Engineer: The target is the TetR C-terminal Firmicutes type domain-containing transcriptional regulator from Paenibacillus yonginensis.

Target sequence: MILKDALPQGRITGTGSLRTVVQTVFDVLARFRQYMTHPGNSRFEPLFEIAMQKQLYNLLLEWLSGETTNSPDKVETTAVVASWGIFGAAVQWSRDPLHSTSEMMVHRVSEVAAAALAPVLGE

Starting nanobody, numbered sequentially like the target: EVQLVESGGGVVQPGGSLRLSCVASRIIFSSTIYAWYRQTPGNQRDWLATINSNGKTNYADSVKGRFTVSRDNAKNTVYLQMNSLRPEDTALYYCRDLRDSYWGQGTLVTVSS

Computed backbone of the complex, before any changes:
């Protein structure tokens, strides 16, 4: 699994490894965009995007479930929102031919994601 | 195609113990997160305990210290050890696969004199 392979322990363990996952999502989508400029490849875009978001959701779900005494409902909702937010920002960024650097966007997205996760992690 | 089958429910006196089992039919049992819930008639399902793929556990305050969740990956089984049972623990108990949001059919626990 692409996202899992980018992590030293195969899972998210804190804000540092969260940033690593976010950076990996941005890098993979940038590379995928170069591939999708080829005629005939665009039909696979929805499948790739769904798989990437699902991987991100699973990594977040695993992390949050091990770090909190909150109910699974709150943990699941937080993981859903954060994974779609990170993924959506990366997709939008990757499609803009005038986008900022991935480092700048990864920094911004990671700060927003950390804020979204804080209520579950701070408990 | 995932099936979760709970067992071990029954009738027990207050102060007694029961061990519930949840057998998963998936060959990828070790890569998912399981939780136990319970439900009384007319109410929503209440979360009790979670065990992640690394064996870390979390508990609702209402059962902490009395209930213990564990897993045996070799048997594709999750357990809920319930000690010091009280009449208010009477409920239908479910296990759930959190990764794919699959539920078992439940096993009934009745705590009565």
């Amino acid at each position: 699994m692409i996202l899992k392979d980018a992590l030293p322990q195969g899972r998210i363990t804190g804000t540092g490894s969260l940033r690593t996952v976010v950076q990996t999502v941005f890098d993979v989508l940038a590379r995928f965009r170069q591939y999708m400029t080829h005629p005939g490849n665009s039909r696979f875009e929805p499948l790739f995007e769904i798989a990437m978001q699902k991987q991100l959701y699973n990594l977040l779900l695993e992390w949050l479930s091990g770090e909190t005494t909150n109910s699974p409902d709150k943990v699941e909702t937080t993981a859903v929102v954060a994974s779609w937010g990170i993924f959506g920002a990366a997709v939008q960024w990757s499609r803009d031919p005038l986008h900022s650097t991935s480092e700048m966007m990864v920094h911004r997205v990671s700060e927003v994601a950390a804020a979204a996760l804080a209520p579950v992690l701070g408990e | 195609e995932v099936q979760l089958v709970e067992s071990g429910g029954g009738v027990v006196q207050p102060g007694g113990s029961l061990r519930l089992s949840c057998v998963a039919s998936r060959i990828i049992f070790s890569s998912t997160i399981y939780a136990w819930y319970r439900q009384t008639p007319g109410n929503q399902r209440d979360w009790l305990a979670t065990i992640n793929s690394n064996g870390k556990t979390n508990y609702a305050d209402s059962v902490k210290g009395r209930f213990t969740v564990s897993r045996d990956n070799a048997k594709n089984t999750v357990y809920l050890q319930m000690n010091s049972l009280r009449p208010e623990d009477t409920a239908l108990y479910y296990c759930r696969d959190l990764r794919d949001s699959y539920w078992g059919q439940g096993t009934l626990v009745t705590v009565s004199s």

Analyst: All structures and effects on binding here are computed, not measured.

Engineer: The first trial changes the binder's asparagine 52 to leucine and asparagine 58 to arginine in CDR2, and arginine 99 to asparagine in CDR3. On the target, position 52 grazes Glu62 and Gly66, 58 hydrogen-bonds to the Ser65 and Thr68 backbone, and 99 bonds to the Lys54 backbone and rests against Asn58. Is affinity gained or lost?

Analyst: A large gain is predicted, so this becomes the template. Leu52 packs against target Ser65, and Arg58 bonds to the Gly66 and Thr68 backbone. Asn99 keeps its backbone bond, hydrogen-bonds to target Asn58 and touches Leu61. A closer fit along this helix may outweigh the loss of binder Lys56's salt bridge to target Glu67.

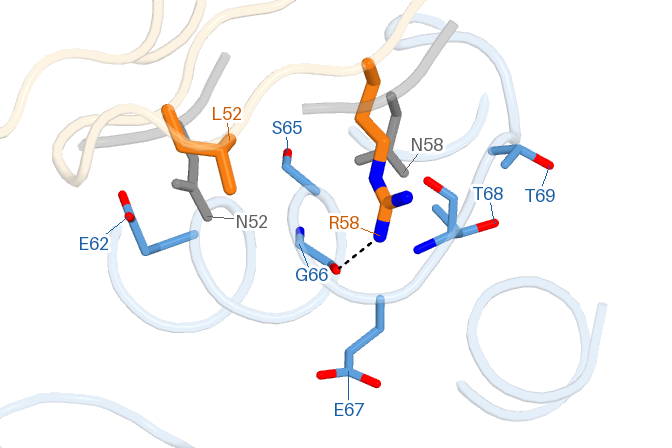
Binder Arg58 and Leu52 near target Ser65, Gly66 and Thr68, with old side chains gray, new ones orange and target residues blue. Dashes in these pictures mark polar contacts in a single prediction; only those that persist from model to model count as bonds in the text.

Engineer: Next come arginine 96 to leucine and asparagine 99 to isoleucine, both in CDR3. Arg96 forms salt bridges with target Asp73 and Glu76, while Asn99 meets Lys54, Asn58 and Leu61. Tighter, looser or the same?

Analyst: Much looser in the prediction, with no reliable binding arrangement. Hydrocarbon side chains can replace neither salt bridges nor hydrogen bonds, which probably matters here.

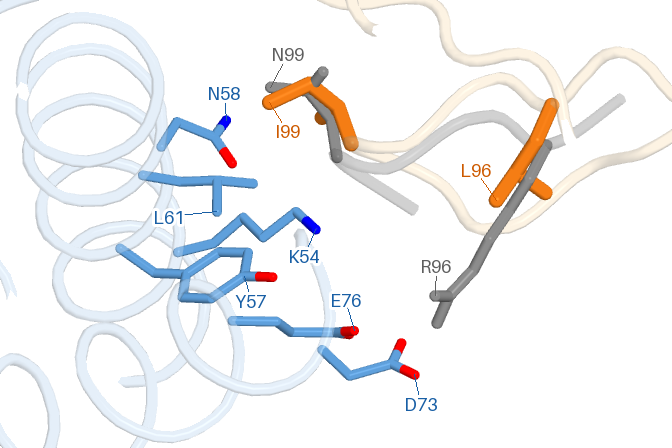
Binder Ile99 and Leu96 with target Asn58, Leu61, Asp73 and Glu76.

Engineer: Take asparagine 99 to isoleucine with isoleucine 28 to aspartate and isoleucine 33 to valine in CDR1. Ile28 has no lasting contact, and Ile33 leans on target Leu61 and Glu62. How does that fare?

Analyst: Far worse, as modelled, and its placement is uncertain. Ile99 is shared with the previous trial, making it a suspect.

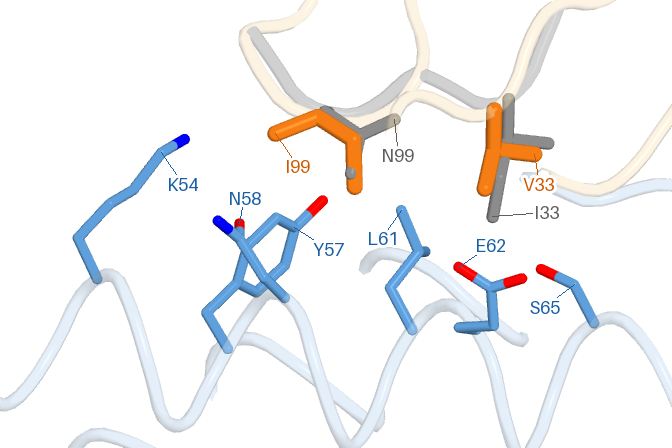
Binder Ile99 and Val33 with target Asn58, Leu61 and Glu62.

Engineer: What about leucine 52 to tyrosine, arginine 58 to lysine and aspartate 100 to tryptophan? The old residues touch target Ser65, the Gly66 and Thr68 backbone, and Lys54, respectively. Gain or loss?

Analyst: A large predicted loss, without a trustworthy structure. The rings may crowd the interface, and tryptophan cannot keep the salt bridge to target Lys54.

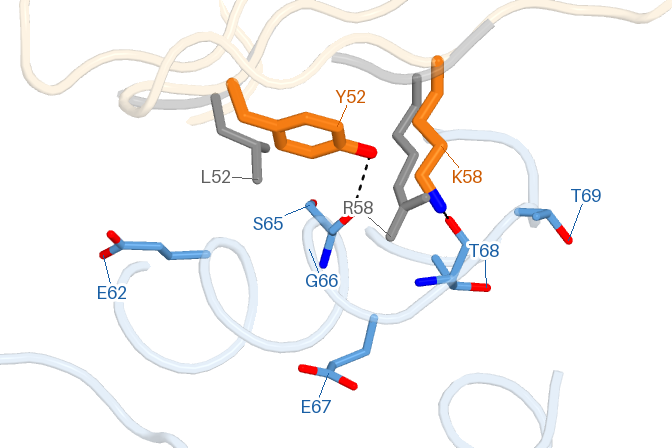
Binder Lys58 and Tyr52 near target Ser65, Gly66 and Thr68.

Engineer: Now leucine 52 to valine, shortening the side chain on target Ser65, joins arginine 96 to leucine and asparagine 99 to isoleucine. Your verdict?

Analyst: Much looser is expected, again with no dependable placement. Valine does not rescue that CDR3 pair, and its own effect is hidden.

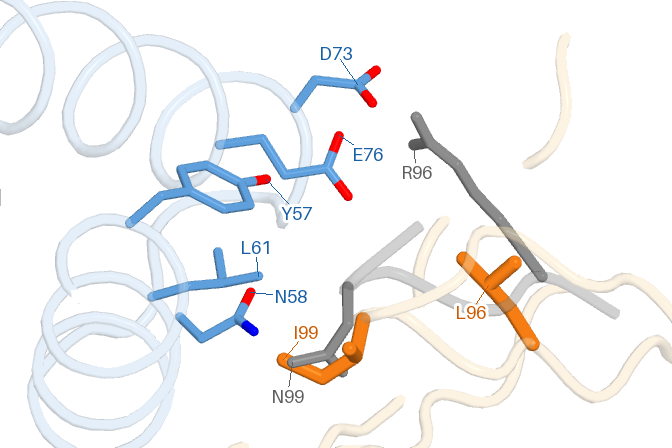
Binder Ile99 and Leu96 beside target Asn58, Asp73 and Glu76.

Engineer: How does asparagine 54 to threonine fare with arginine 58 to asparagine? Asn54 brushes target Glu62, and Arg58 holds the Gly66 and Thr68 backbone.

Analyst: Better, by prediction, and it becomes the template. The restored Asn58 bonds to the target's Ser65 and Thr68 backbone, Thr54 skims Arg11 and Glu62, and framework Trp47 gains contact with Asn70. A short amide may suit this helix end, suggesting the first trial gained despite its arginine.

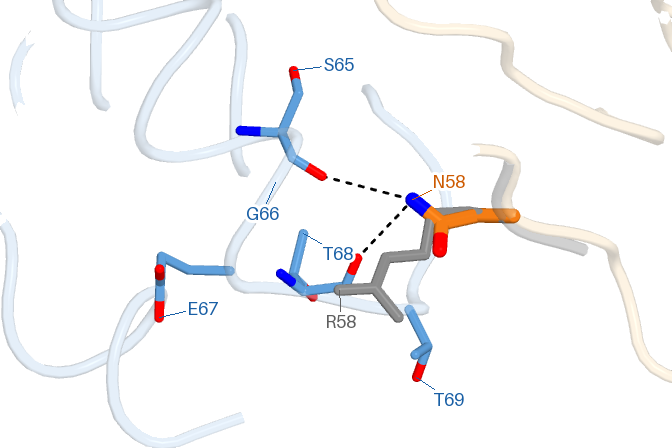
Binder arginine 58 to asparagine beside target Ser65 and Thr68.

Engineer: Consider tyrosine 59 to asparagine, arginine 96 to threonine and leucine 98 to methionine. Tyr59 grazes target Thr69, Arg96 pairs with Glu76, and CDR3's Leu98 sits on Pro72 and bonds to the Tyr57 backbone. Does affinity rise or fall?

Analyst: It is predicted to fall. Met98 reaches target Leu61, Pro72 and Glu76 but lacks the backbone bond, and Asn59 and Thr96 find no stable partners. Binder Trp47 loses target Asn70, and Asn99 loses Leu61. The extra packing apparently cannot cover these losses.

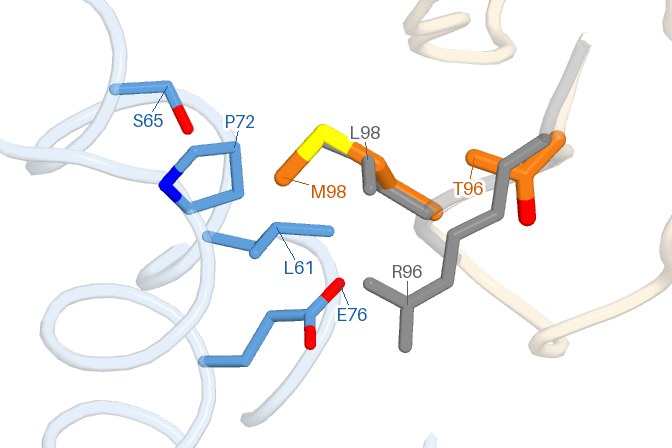
Binder Met98 and Thr96 with target Leu61, Pro72 and Glu76.

Engineer: Next are serine 53 to leucine, arginine 96 to leucine and leucine 98 to valine. Ser53, in CDR2, hydrogen-bonds to target Glu62, while the others hold Glu76, Tyr57 and Pro72. Tighter or looser?

Analyst: Far looser, as computed. Leu53 and Leu96 make no sustained contact, and Val98 lies against target Leu61 and Pro72 without the Tyr57 bond. Leaving the target's glutamates without these polar partners is a likely cost.

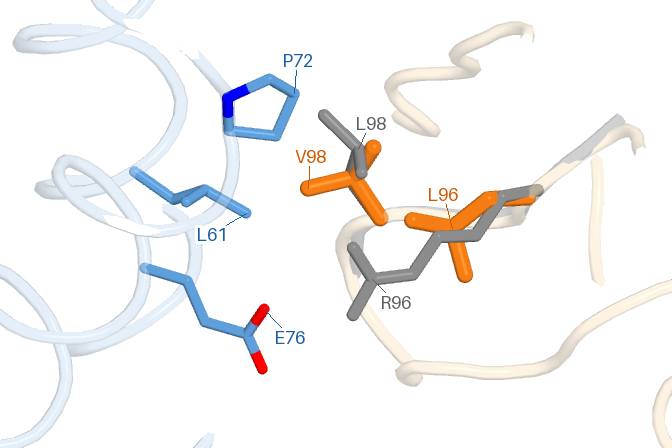
Binder Val98 and Leu96 with target Leu61, Pro72 and Glu76.

Engineer: How do leucine 52 to tyrosine, serine 53 to aspartate and tyrosine 59 to methionine fare? Those positions meet target Ser65, Glu62 and, faintly, Thr69.

Analyst: Far worse in the prediction, with no settled arrangement. Tyr52 may be too bulky, and the short Asp53 may hold its charge too near target Glu62.

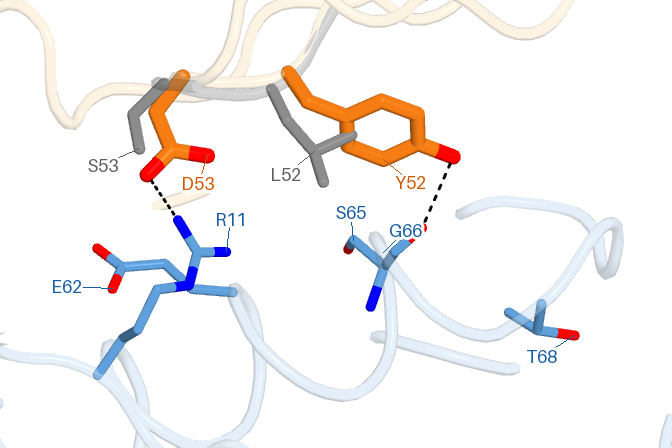
Binder Tyr52 and Asp53 near target Arg11, Glu62 and Ser65.

Engineer: Take threonine 50 to isoleucine, asparagine 58 to phenylalanine and asparagine 99 to tryptophan. Thr50 brushes target Pro72, and the asparagines bond around Ser65 and Thr68, and Lys54 and Asn58, respectively. Gain or loss?

Analyst: A large loss is expected, and no convincing complex emerges. Big rings probably fit poorly where small amides made hydrogen bonds.

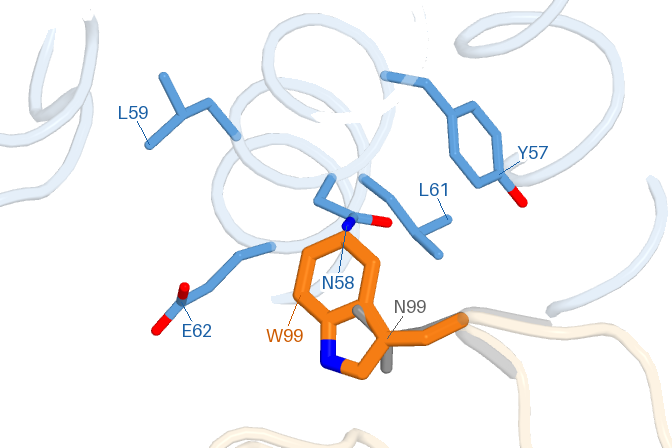
Binder asparagine 99 to tryptophan near target Tyr57, Asn58 and Leu61.

Engineer: What is the verdict on threonine 54 to serine with asparagine 99 to aspartate? Thr54 skims target Arg11 and Glu62, and Asn99 meets Lys54, Asn58 and Leu61.

Analyst: Much looser, as modelled. Ser54 behaves like threonine. Asp99 keeps the backbone bond but merely rests against target Asn58 and leaves Leu61. Aspartate has asparagine's shape, but is charged and lacks its side-chain hydrogen-bond donor, so the neutral amide seems important.

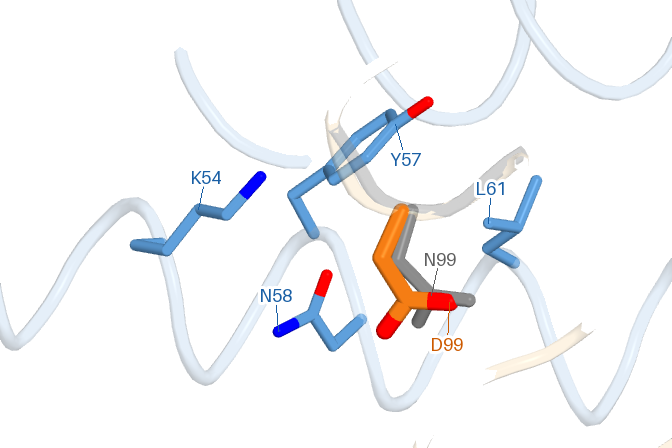
Binder asparagine 99 to aspartate with target Lys54, Asn58 and Leu61.

Engineer: Now asparagine 58 to serine and aspartate 100 to glutamine. The old residues bond to the target's Ser65 and Thr68 backbone and pair with Lys54. How does it fare?

Analyst: About equally, by prediction, so the template stays. Ser58 touches target Thr69, Gln100 hardly reaches Lys54, and binder Ile33 loses Glu62. Framework Tyr37 gains a hydrogen bond to target Asp73, and Leu98 meets Glu76, perhaps compensating.

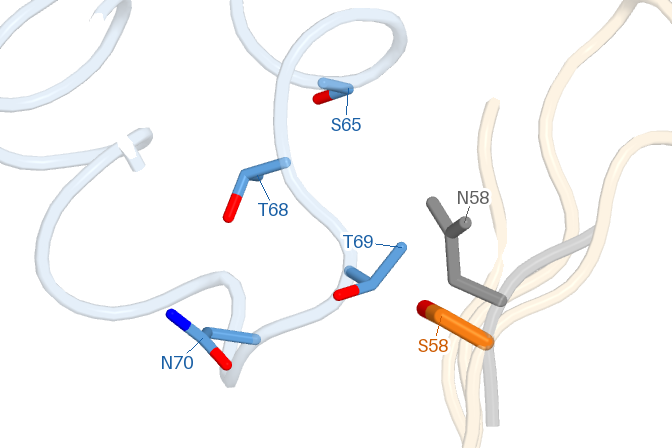
Binder asparagine 58 to serine near target Ser65, Thr68 and Thr69.

Engineer: Do isoleucine 33 to valine and serine 53 to threonine gain or lose affinity? Ile33 lies against target Leu61 and Glu62, and Ser53 bonds to Glu62.

Analyst: Neither is predicted, and the template stands. Val33 retains only target Leu61, while Thr53's hydroxyl preserves the bonding and it also packs against Glu62. Binder Tyr37 reaches target Asp73, and Leu98 reaches Leu61. Valine's tolerance here strengthens the earlier suspicion of Ile99.

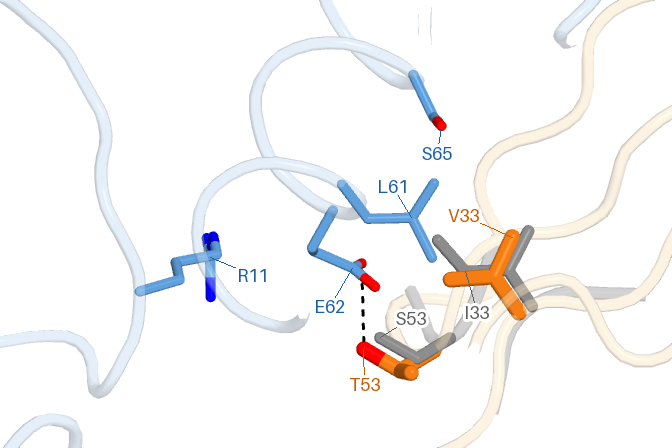
Binder Val33 and Thr53 with target Leu61 and Glu62.

Engineer: Next, leucine 52 to glutamine and serine 53 to lysine, at the contacts with target Ser65 and Glu62. Tighter or looser?

Analyst: Far looser in the prediction, despite new bonds from Gln52 to the target's Ser65 backbone, Lys53 to Glu62 and Tyr37 to Asp73. Lys53 also approaches the positive target Lys4, and binder Asn58 loses its Ser65 bond. Repulsion, or the loss of leucine's nonpolar surface, may dominate.

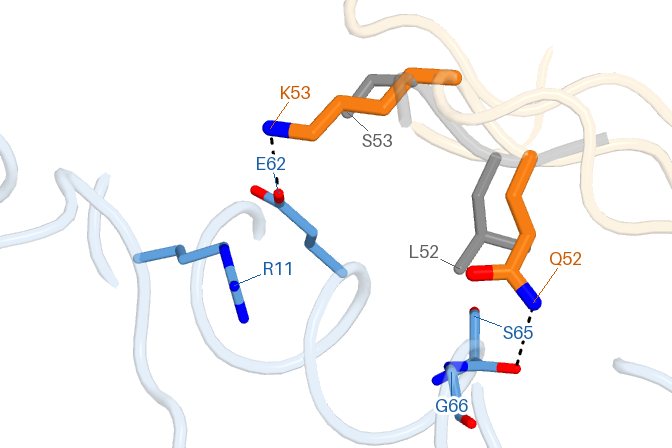
Binder Gln52 and Lys53 with target Arg11, Glu62 and Ser65.

Engineer: How do isoleucine 28 to aspartate, serine 53 to glutamate and serine 101 to glycine fare? Only Ser53 has a steady partner, target Glu62.

Analyst: Better, as computed, making this the template. Glu53 forms a salt bridge with target Arg11 and packs against Glu62 despite their like charges. Its reach, longer than aspartate's, may make that worthwhile. Binder Tyr37 gains target Asp73 and Leu98 gains Leu61, while Asn58 loses the Ser65 bond. Asp28 and Gly101 make no lasting contact, though indirect effects remain possible.

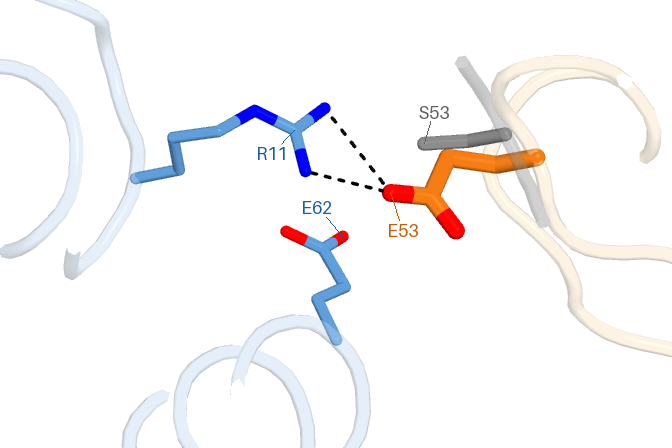
Binder serine 53 to glutamate with target Arg11 and Glu62.

Engineer: Consider threonine 50 to valine, leucine 52 to valine and lysine 56 to tyrosine in CDR2. Thr50 grazes target Pro72, Leu52 covers Ser65, and Lys56 bonds to the Gly66 backbone. Gain or loss?

Analyst: A large predicted loss, with the placement unresolved. Valine may fall short of target Ser65, and tyrosine may not reproduce the flexible lysine's bond.

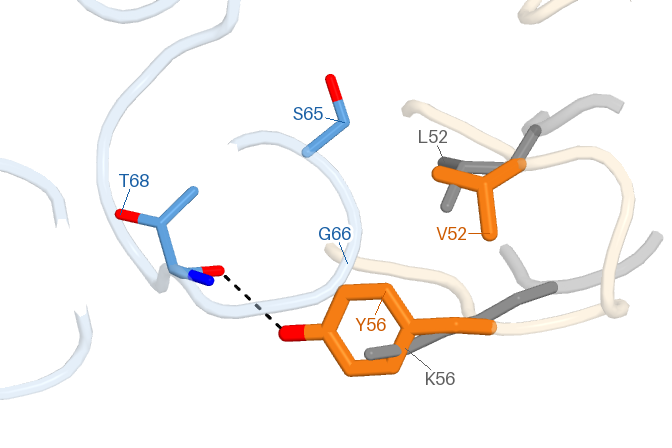
Binder Tyr56 and Val52 near target Ser65, Gly66 and Thr68.

Engineer: Your verdict on isoleucine 33 to aspartate, arginine 96 to glycine and leucine 98 to isoleucine? On the target, Ile33 touches Leu61 and Glu62, Arg96 pairs with Glu76, and Leu98 spans Tyr57, Leu61, Pro72 and Glu76.

Analyst: Much looser is expected, with no credible docking. Asp33 would put negative charge beside target Leu61 and Glu62, and glycine removes the salt bridge, both plausible costs.

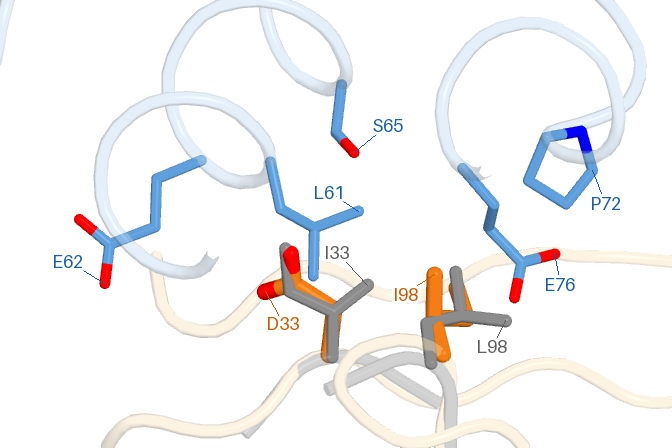
Binder Ile98 and Asp33, overlaid on the template's pose, near target Leu61, Glu62 and Pro72.

Engineer: How do threonine 54 to tyrosine, leucine 98 to tyrosine and aspartate 100 to glutamine fare? Thr54 brushes target Arg11, Leu98 nestles between Leu61 and Pro72, and Asp100 pairs with Lys54.

Analyst: Far worse, as modelled, and without a reliable structure. Gln100 was tolerated earlier, so I suspect the tyrosines, particularly a ring crowding Leu98's site.

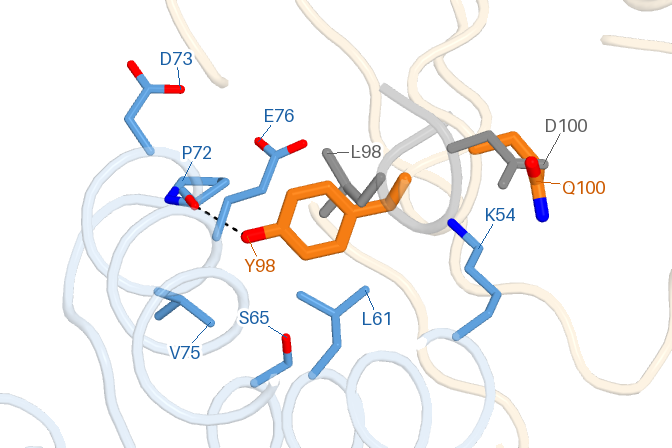
Binder Tyr98 and Gln100 with target Lys54, Leu61 and Pro72.

Engineer: Take serine 31 to histidine in CDR1, leucine 52 to glutamine and asparagine 99 to tyrosine. Ser31 skims target Glu62, Leu52 covers Ser65, and Asn99 meets Lys54, Asn58 and Leu61. Gain or loss?

Analyst: A large loss is predicted. His31 has no stable contact, and Gln52 stays on target Ser65 and bonds to the Glu62 backbone. Tyr99 keeps its neighbours but not the hydrogen bond to target Asn58. Binder Lys56 packs against target Gly66, but Glu53 loses Arg11 and Leu98 loses Leu61, suggesting a disturbed fit.

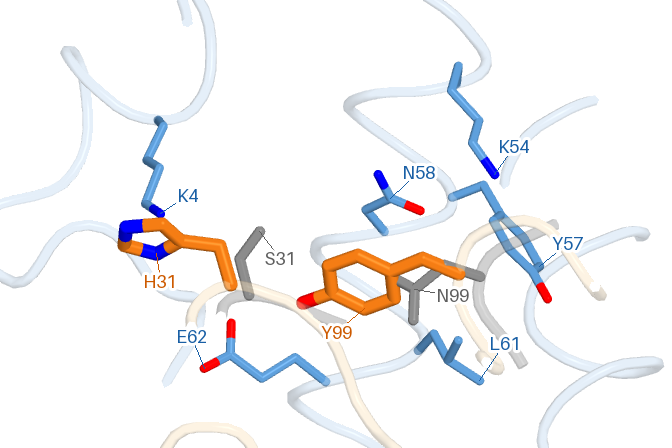
Binder Tyr99 and His31 with target Asn58, Leu61 and Glu62.

Engineer: Which design is best overall?

Analyst: The template that introduced Glu53, predicted to bind far better than the start, with a confidently modelled interface. It carries Asp28, Leu52, Glu53, Thr54, Asn99 and Gly101, with position 58 back to asparagine.

Final sequence: EVQLVESGGGVVQPGGSLRLSCVASRIDFSSTIYAWYRQTPGNQRDWLATILETGKTNYADSVKGRFTVSRDNAKNTVYLQMNSLRPEDTALYYCRDLNDGYWGQGTLVTVSS

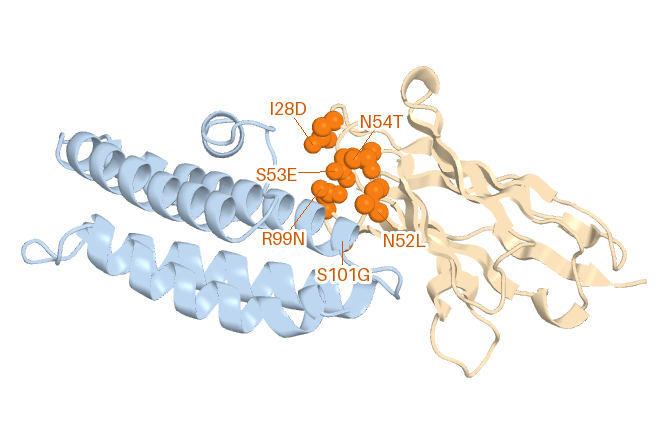
The final complex, with the target pale blue, the binder pale orange and side chains changed from the start as orange spheres.

Engineer: What does this target want from a binder?

Analyst: Mutations always came in groups, so individual preferences are inferred. The predictions favor moderate nonpolar side chains on the target's Leu61, Ser65 and Pro72: isoleucine or valine at binder position 33 and leucines at 52 and 98, with Trp47 alongside.

Around these, they favor matched polar partners: binder Asn99 for target Asn58, Arg96 for Glu76, Glu53 for Arg11, Tyr37 for Asp73, and Lys56 and a small polar residue at 58 for the stretch from Gly66 to Thr69. Binder Asp100's salt bridge to target Lys54 looks more negotiable.

They disfavor replacing binder Arg96 or Asn99, putting leucine or lysine at 53 or an acid at 33, and adding aromatic bulk at 52, 58 or 98.